Nanobody substitutions against a bacterial cupin domain

The target is a bacterial protein containing a cupin type-2 domain, and the sequence shown may be just one domain of it. The binding site is formed largely by strands bearing histidines, aromatic rings and acidic groups, along with helices and loops rich in charged residues.

Target sequence: MYKISNINTIPDEYIDDPNFESKMKSLLIGDALGSEKIYVNIDFVKPGGKSTMYHSHSRQEEFFLIMSGNGLLRINEEEIQVKTGDVISKPAGKNIAHQFINNSTEILQILDVGNRDKDDVAIYPDENKIFIRNKKLVFNINDNIENWTSDPN

The binder is a nanobody of 121 residues, with binding loops called CDR1, CDR2 and CDR3.

Starting sequence: AVQLQASGGGFVQPGGSLRLSCAASGFTFSIYDMGWFRQAPGKEREFVSSIDDDGDITNYADSVKGRFTISRDNSKNTVYLQMNSLRAEDTATYYCAKESLLSFNIVFAYWGQGTQVTVSS

Predicted complex (target, then binder):
Amino acid sequence: MYKISNINTIPDEYIDDPNFESKMKSLLIGDALGSEKIYVNIDFVKPGGKSTMYHSHSRQEEFFLIMSGNGLLRINEEEIQVKTGDVISKPAGKNIAHQFINNSTEILQILDVGNRDKDDVAIYPDENKIFIRNKKLVFNINDNIENWTSDPN
Amino acid sequence: AVQLQASGGGFVQPGGSLRLSCAASGFTFSIYDMGWFRQAPGKEREFVSSIDDDGDITNYADSVKGRFTISRDNSKNTVYLQMNSLRAEDTATYYCAKESLLSFNIVFAYWGQGTQVTVSS
């Protein structure tokens, strides 16, 4: 079944996670309209705030459109100025991390689309974390064991 | 529209049991994780339990482990919370919530009105 609506009339459902201190709120428009294979959110990043932790995905492809405002895109260890109308595509599995930073005085408003993939693995380089989605497990990357083998001998 | 209706709350003595239900509509229930949260007066909302889409992975807050059991029935679009050995500290409004995906994380949303659980002697 399809649904048709307008972002100005969709009932508000924002994410305000008490365990996430980002200066960002997200309007969950894909969920409101019943999207199953993709998420579609509008992120509102306050001045001085960040959109997310700096992170990459193994299977979750992401696409962004700057709807309003301007800021910095931290991507693949670079910082790039972004402005209204810019589009950014981030294919999965390339070890490309990203984060938007609102260094302006206005709200940075971003359309944020990606696929749902239960088998995704996310890497958070600044926090030294790896998230294995289908197991709901988070590890410190620095606790890795090198040269391990399943050979009992 | 996503709708979550929690029910089954009530008054119970310490040591008693209650079973909460959450009826879901407006989305494909079987592909989303579900969770239970609670909020006592004057406190922040807190995590109680979660269950993945097919019921294989469950999580519990330390304060409820061994006493509460989350389950789901995908044929009825319903998630349950069996609460045993209830304590005065379990008194709260209990909310169910649906998984929502952000680009960097999984969070819970769509809280509804909740159902009141009161544990008193």

Numbering runs sequentially along each chain and follows no antibody scheme. All structures and outcomes here come from computer predictions of the interface, not from measurements. Each step makes substitutions in the parent, the best nanobody so far.

Step 1. Is the Tyr32Phe variant predicted to be worse at binding the target than the parent?

Result: No, it is predicted to be better, and it becomes the parent. Without its hydroxyl, this CDR1 residue gives up hydrogen bonds to the target's Ser35 backbone and Arg116, but its ring still rests against Arg116. The backbone of binder Gly26 gains a hydrogen bond to target Lys3. The ring appears to be the useful part of this side chain.

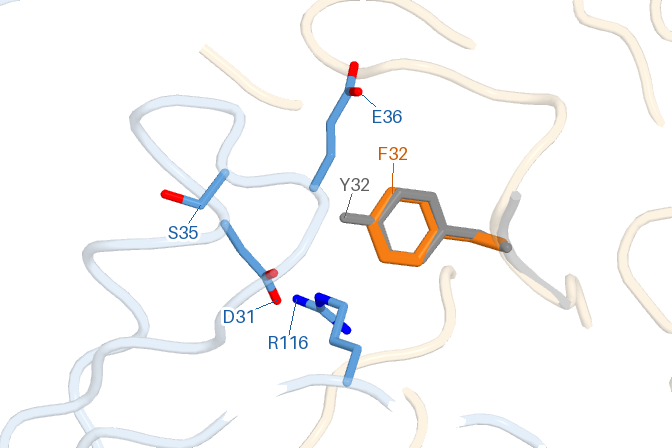
Tyr32Phe near target Ser35, Glu36 and Arg116, with the old side chain gray, the new one orange and target residues blue. Throughout, dashed lines are the polar contacts of just the one model drawn; the description keeps to bonds found in a majority of the models.

Step 2. Is the Ser100Ala variant predicted to be the better binder here?

Result: No, it is predicted to be comparable, and the parent stays. In CDR3, Ser100 hydrogen-bonds to target Asp31, whereas alanine only grazes Asp31 and Leu28. That bond seems dispensable.

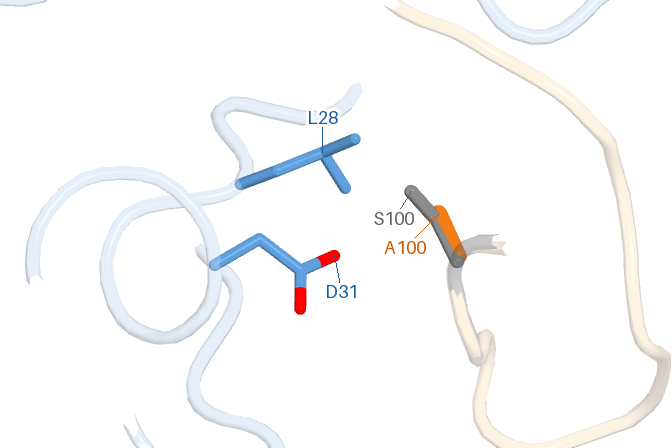
Ser100Ala beside target Leu28 and Asp31.

Step 3. If we make Thr28Asn + Leu102Phe + Asn105Ile, do we lose predicted affinity?

Result: No, predicted affinity is about the same, and the parent stays. Asn28 in CDR1 keeps threonine's contacts with target Glu36. In CDR3, the larger Phe102 reaches target Ser26 and Leu28 as well as Ile15, while Ile105 loses asparagine's contact with target Phe20. Binder Glu99 gains a salt bridge to target Arg116, but hydrogen bonds from binder Gly26, Ser100 and Ser103 are lost. The gains and losses may cancel.

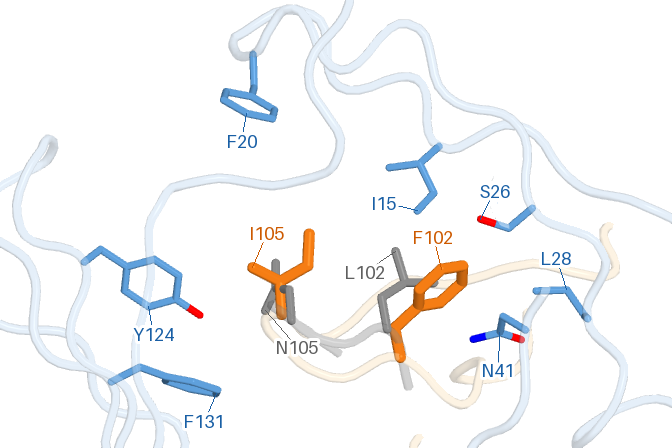
Leu102Phe + Asn105Ile among target Ile15, Phe20, Ser26, Leu28 and Tyr124.

Step 4. With Gly26Tyr + Ile31Asn + Glu99Asn, is the binder expected to become less sticky toward the target?

Result: Yes, it is predicted to be far less sticky, and the variant is dropped. In the parent, Gly26 and Ile31 of CDR1 meet target Lys3 and Glu36 respectively, and Glu99 of CDR3 brushes target Asp31. The variant cannot be placed reliably on the target, so its contacts offer no explanation and no single substitution can be blamed.

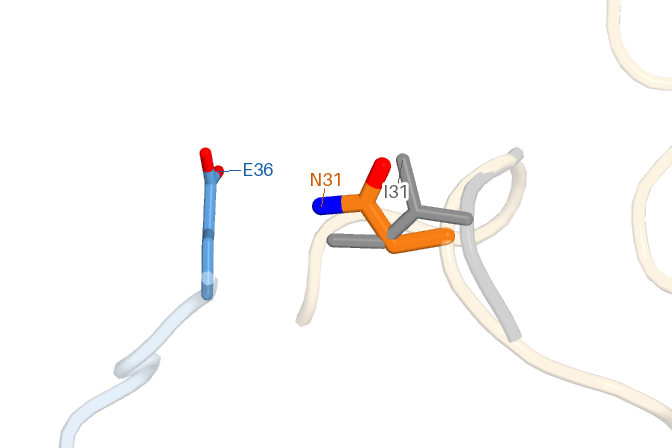
Ile31Asn near target Glu36, with the variant laid onto the parent's pose.

Step 5. Is the Ser103Trp variant predicted to bind worse than the parent?

Result: Yes, it is predicted to be worse, and the parent stays. Ser103 in CDR3 lies against target Tyr39 and hydrogen-bonds to Asp112, while its backbone bonds to target His55, His57 and Gln60. Tryptophan exchanges all of this for contact with target Met24, Asp43 and Thr52. Its bulk probably keeps the loop from settling into this polar pocket.

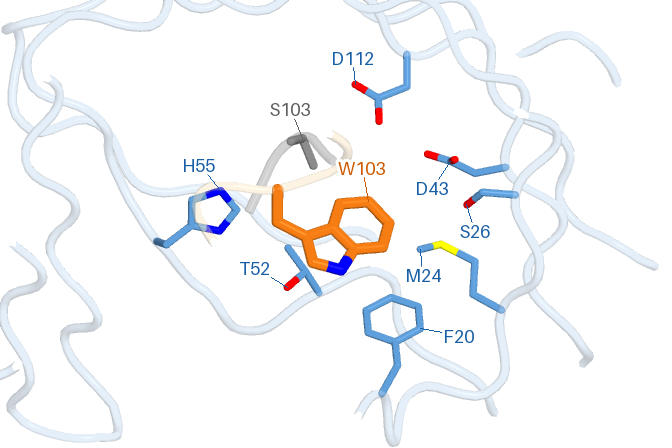
Ser103Trp among target Met24, Asp43, Thr52, His55 and Asp112.

Step 6. Is the Ser103His variant predicted to be the better binder?

Result: No, it is predicted to be worse and is set aside. Histidine leans on target Met24 and Thr52 and loses the same hydrogen bonds as tryptophan. Since even a polar ring fails to keep them, size is the likely problem.

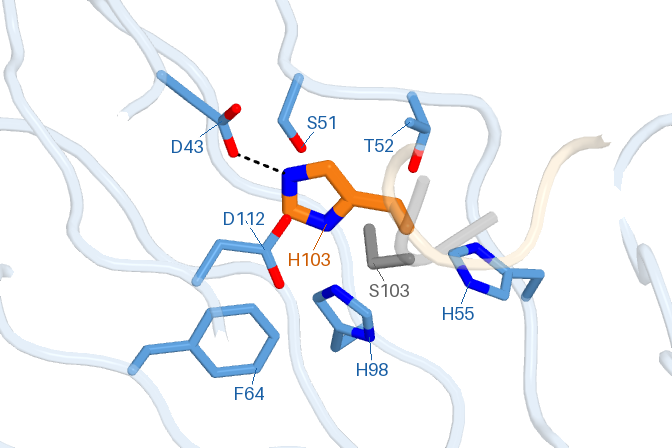
Ser103His among target Thr52, His55, His98 and Asp112.

Step 7. If we make Phe104Gly, do we lose predicted affinity?

Result: No, we gain predicted affinity, and this becomes the parent. Phe104 in CDR3 sits against target Phe20, Thr52 and His55, with a backbone hydrogen bond to Tyr124. Glycine's backbone bonds to target Tyr39 and Gln60 instead. Its neighbors adjust: binder Ser103 shifts its contact from target Tyr39 to Thr52, and target Arg133 gains a salt bridge with binder Glu99 and contact with binder Leu101. Glycine's small size and flexibility may let the whole loop sit better.

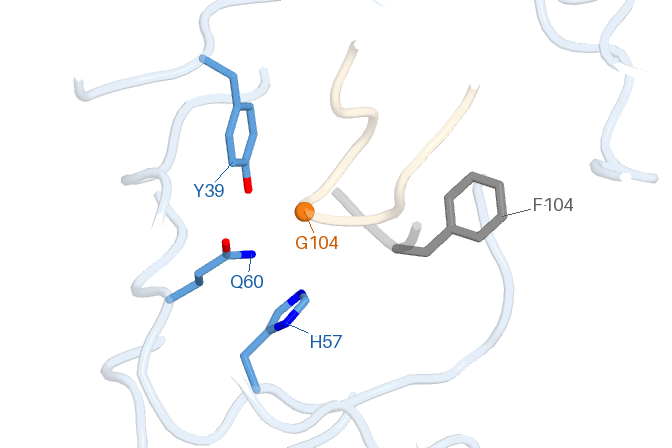
Phe104Gly near target Tyr39, His57 and Gln60, with the earlier binder laid onto the variant's pose.

Step 8. With Asp52Gly, is the binder expected to become less sticky?

Result: No, it is predicted to be about equally sticky, and the parent stays. Either residue at this CDR2 position only skims target Lys136, so there is probably little to lose.

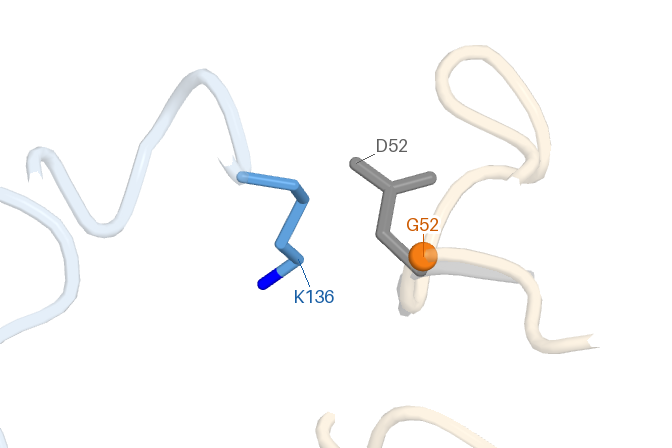
Asp52Gly beside target Lys136.

Step 9. Is the Ile31Pro variant predicted to be worse at binding than the parent?

Result: Yes, it is predicted to be worse and is not kept. Ile31 rests against target Glu36, while proline makes no consistent contact. Binder Thr28 also stops packing against Glu36, binder Leu102 leaves target Ile15, and binder Ser103 trades a hydrogen bond with target Glu62 for one with Asp112. Proline's rigid backbone may distort CDR1.

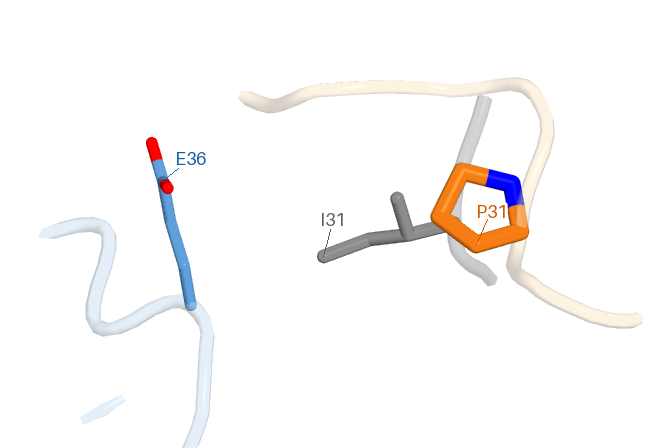
Ile31Pro beside target Glu36.

Step 10. Is the Asp33Ile + Ser100Gly + Ser103Asp variant predicted to be the better binder here?

Result: No, it is predicted to be far worse, and the parent stays. Ile33 in CDR1 cannot keep aspartate's salt bridge to target Lys136, and Gly100 loses the hydrogen bond to target Asp31. Asp103 still forms hydrogen bonds in the pocket, but brings a negative charge close to target Glu62 and Asp112. Repulsion and the lost salt bridge are plausible causes, though neither is tested alone.

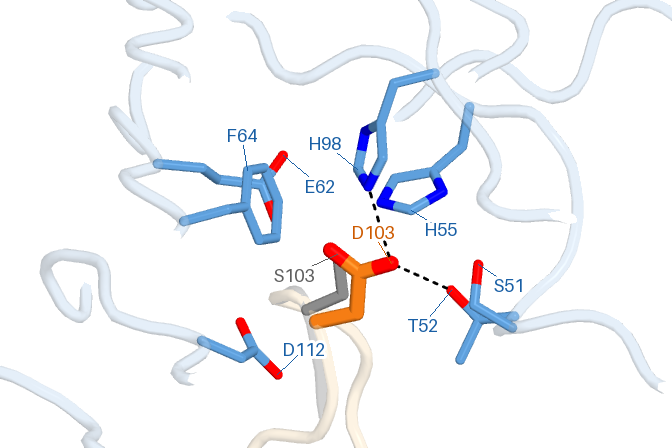
Ser103Asp among target Thr52, His55, Glu62, His98 and Asp112.

Step 11. If we make Tyr110Leu, does predicted affinity fall?

Result: No, predicted affinity is kept, and the parent is unchanged. Tyr110, at the end of CDR3, lies across target Glu13, Leu28 and Asp31, while leucine hardly reaches Glu13. The ring seems to add little on this largely acidic patch.

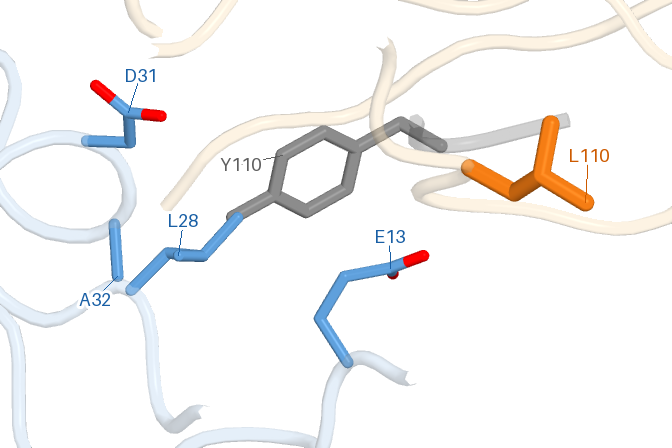
Tyr110Leu near target Glu13, Leu28 and Asp31.

Step 12. With Ile31Phe + Ser100Tyr + Phe108Gly, is the binder expected to become less sticky?

Result: Yes, it is predicted to be much less sticky, and the variant is dropped. Phe31 maintains contact with target Glu36. Tyr100 leaves target Asp31 for Asp16 and Leu28, and Gly108 in CDR3 loses a backbone hydrogen bond to target Asp17. Binder Ile57, Leu102 and Ser103 also lose contacts. Added bulk at position 100 or looseness at 108 may displace CDR3, but the effects cannot be separated.

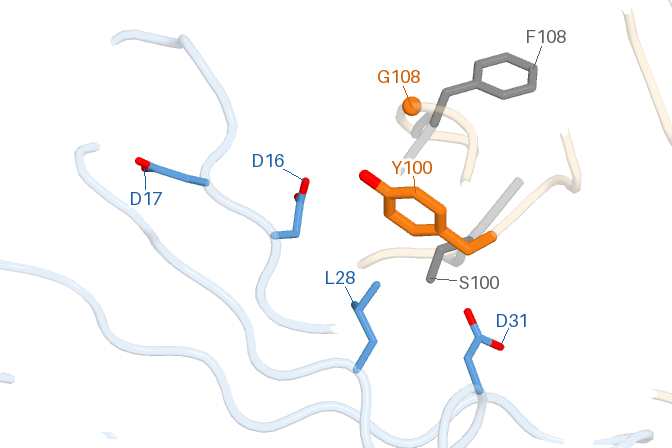
Ser100Tyr + Phe108Gly near target Asp16, Asp17, Leu28 and Asp31.

Step 13. Is the Phe32Trp + Ser100Ala + Tyr110Arg variant predicted to bind worse than the parent?

Result: No, it is predicted to bind better, and all three substitutions pass into the new parent. Trp32 keeps a ring against target Arg116, and Ala100 gives up the hydrogen bond to target Asp31. Arg110 forms salt bridges with target Glu13 and Asp31 while still touching Leu28. This charge pairing is a plausible source of the gain, since Ser100Ala alone makes little difference on an earlier parent, but neither Arg110 nor Trp32 is tested separately.

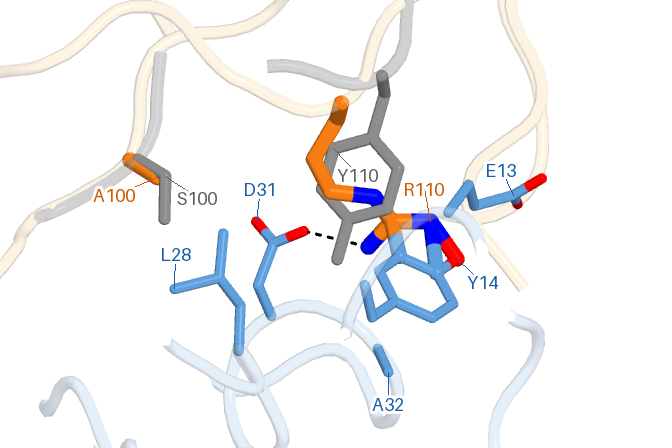
Ser100Ala + Tyr110Arg near target Glu13, Leu28 and Asp31.

Step 14. Is the Ser103Gly variant predicted to be the better binder?

Result: No, it is predicted to be comparable, so serine stays. Glycine keeps backbone hydrogen bonds to target His55 and Asp112, but loses the bonds to target His57, Glu62 and His98 and the contact with Thr52. Smallness apparently matters more here than serine's hydroxyl.

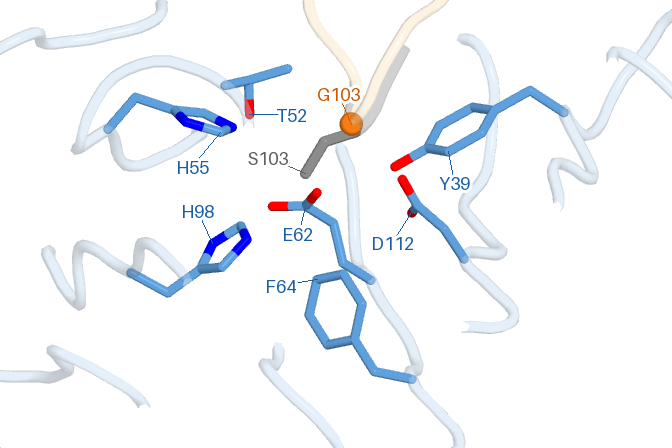
Ser103Gly among target His55, Glu62, His98 and Asp112.

Step 15. If we make Gly104Asn + Asn105Gly + Ile106Leu, do we lose predicted affinity?

Result: Yes, predicted affinity falls, and the parent stays. Asn104 leaves target Tyr39 and Gln60 for Thr52, His55 and Tyr124, much as Phe104 was placed. Gly105 loses asparagine's hydrogen bonds to those last residues, and Leu106 loses isoleucine's contact with target Phe131 and Arg133. A side chain at 104 may push CDR3 toward its earlier arrangement, though any of these substitutions could contribute.

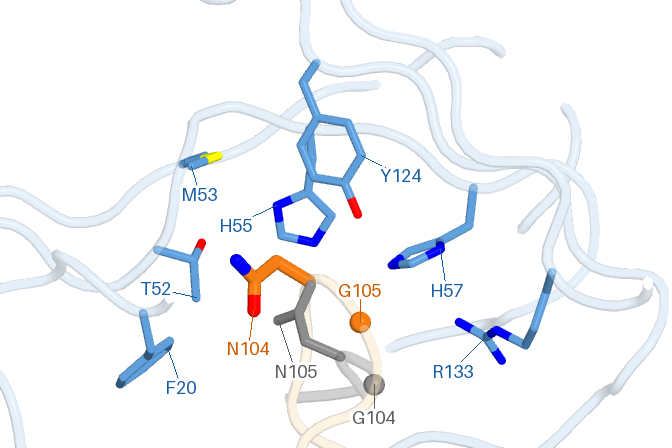
Gly104Asn + Asn105Gly near target Thr52, His55 and Tyr124, with the earlier binder laid onto the variant's pose.

The best design overall comes from step 13 and differs from the start by Tyr32Trp + Ser100Ala + Phe104Gly + Tyr110Arg. It is predicted to bind far better than the start, and its modelled interface carries moderate confidence.

Final sequence: AVQLQASGGGFVQPGGSLRLSCAASGFTFSIWDMGWFRQAPGKEREFVSSIDDDGDITNYADSVKGRFTISRDNSKNTVYLQMNSLRAEDTATYYCAKEALLSGNIVFARWGQGTQVTVSS

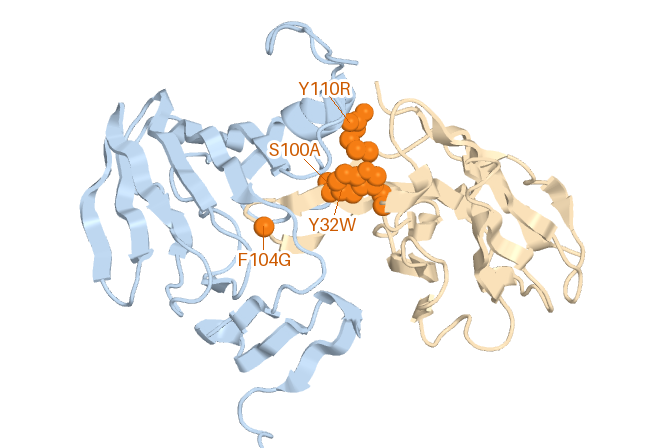
The final complex, with the target pale blue, the binder pale orange and side chains that differ from the start as orange spheres.

The predictions favor a CDR3 that brings its backbone close to the target's polar strands, with serine or glycine at binder position 103 and glycine at 104. Around these, binder Leu101, Leu102, Ile106 and Val107 supply packing, and Asn105 hydrogen-bonds to target Thr52, His55 and Tyr124. In CDR1, they favor isoleucine at 31 against target Glu36, and phenylalanine or tryptophan at 32 against target Arg116.

The favored design also matches charges. Binder Arg110 and Lys98 face the acidic patch of target Glu13 and Asp31, while binder Asp33, Asp53 and Glu99 pair with the target's lysines and arginines. Binder position 52 tolerates glycine, and 100 tolerates alanine. The predictions disfavor rings at 103, phenylalanine at 104 and proline at 31. Less certainly, because the evidence comes from combined substitutions, they also disfavor an acid at 103, bulk at 100 and the loss of Asp33.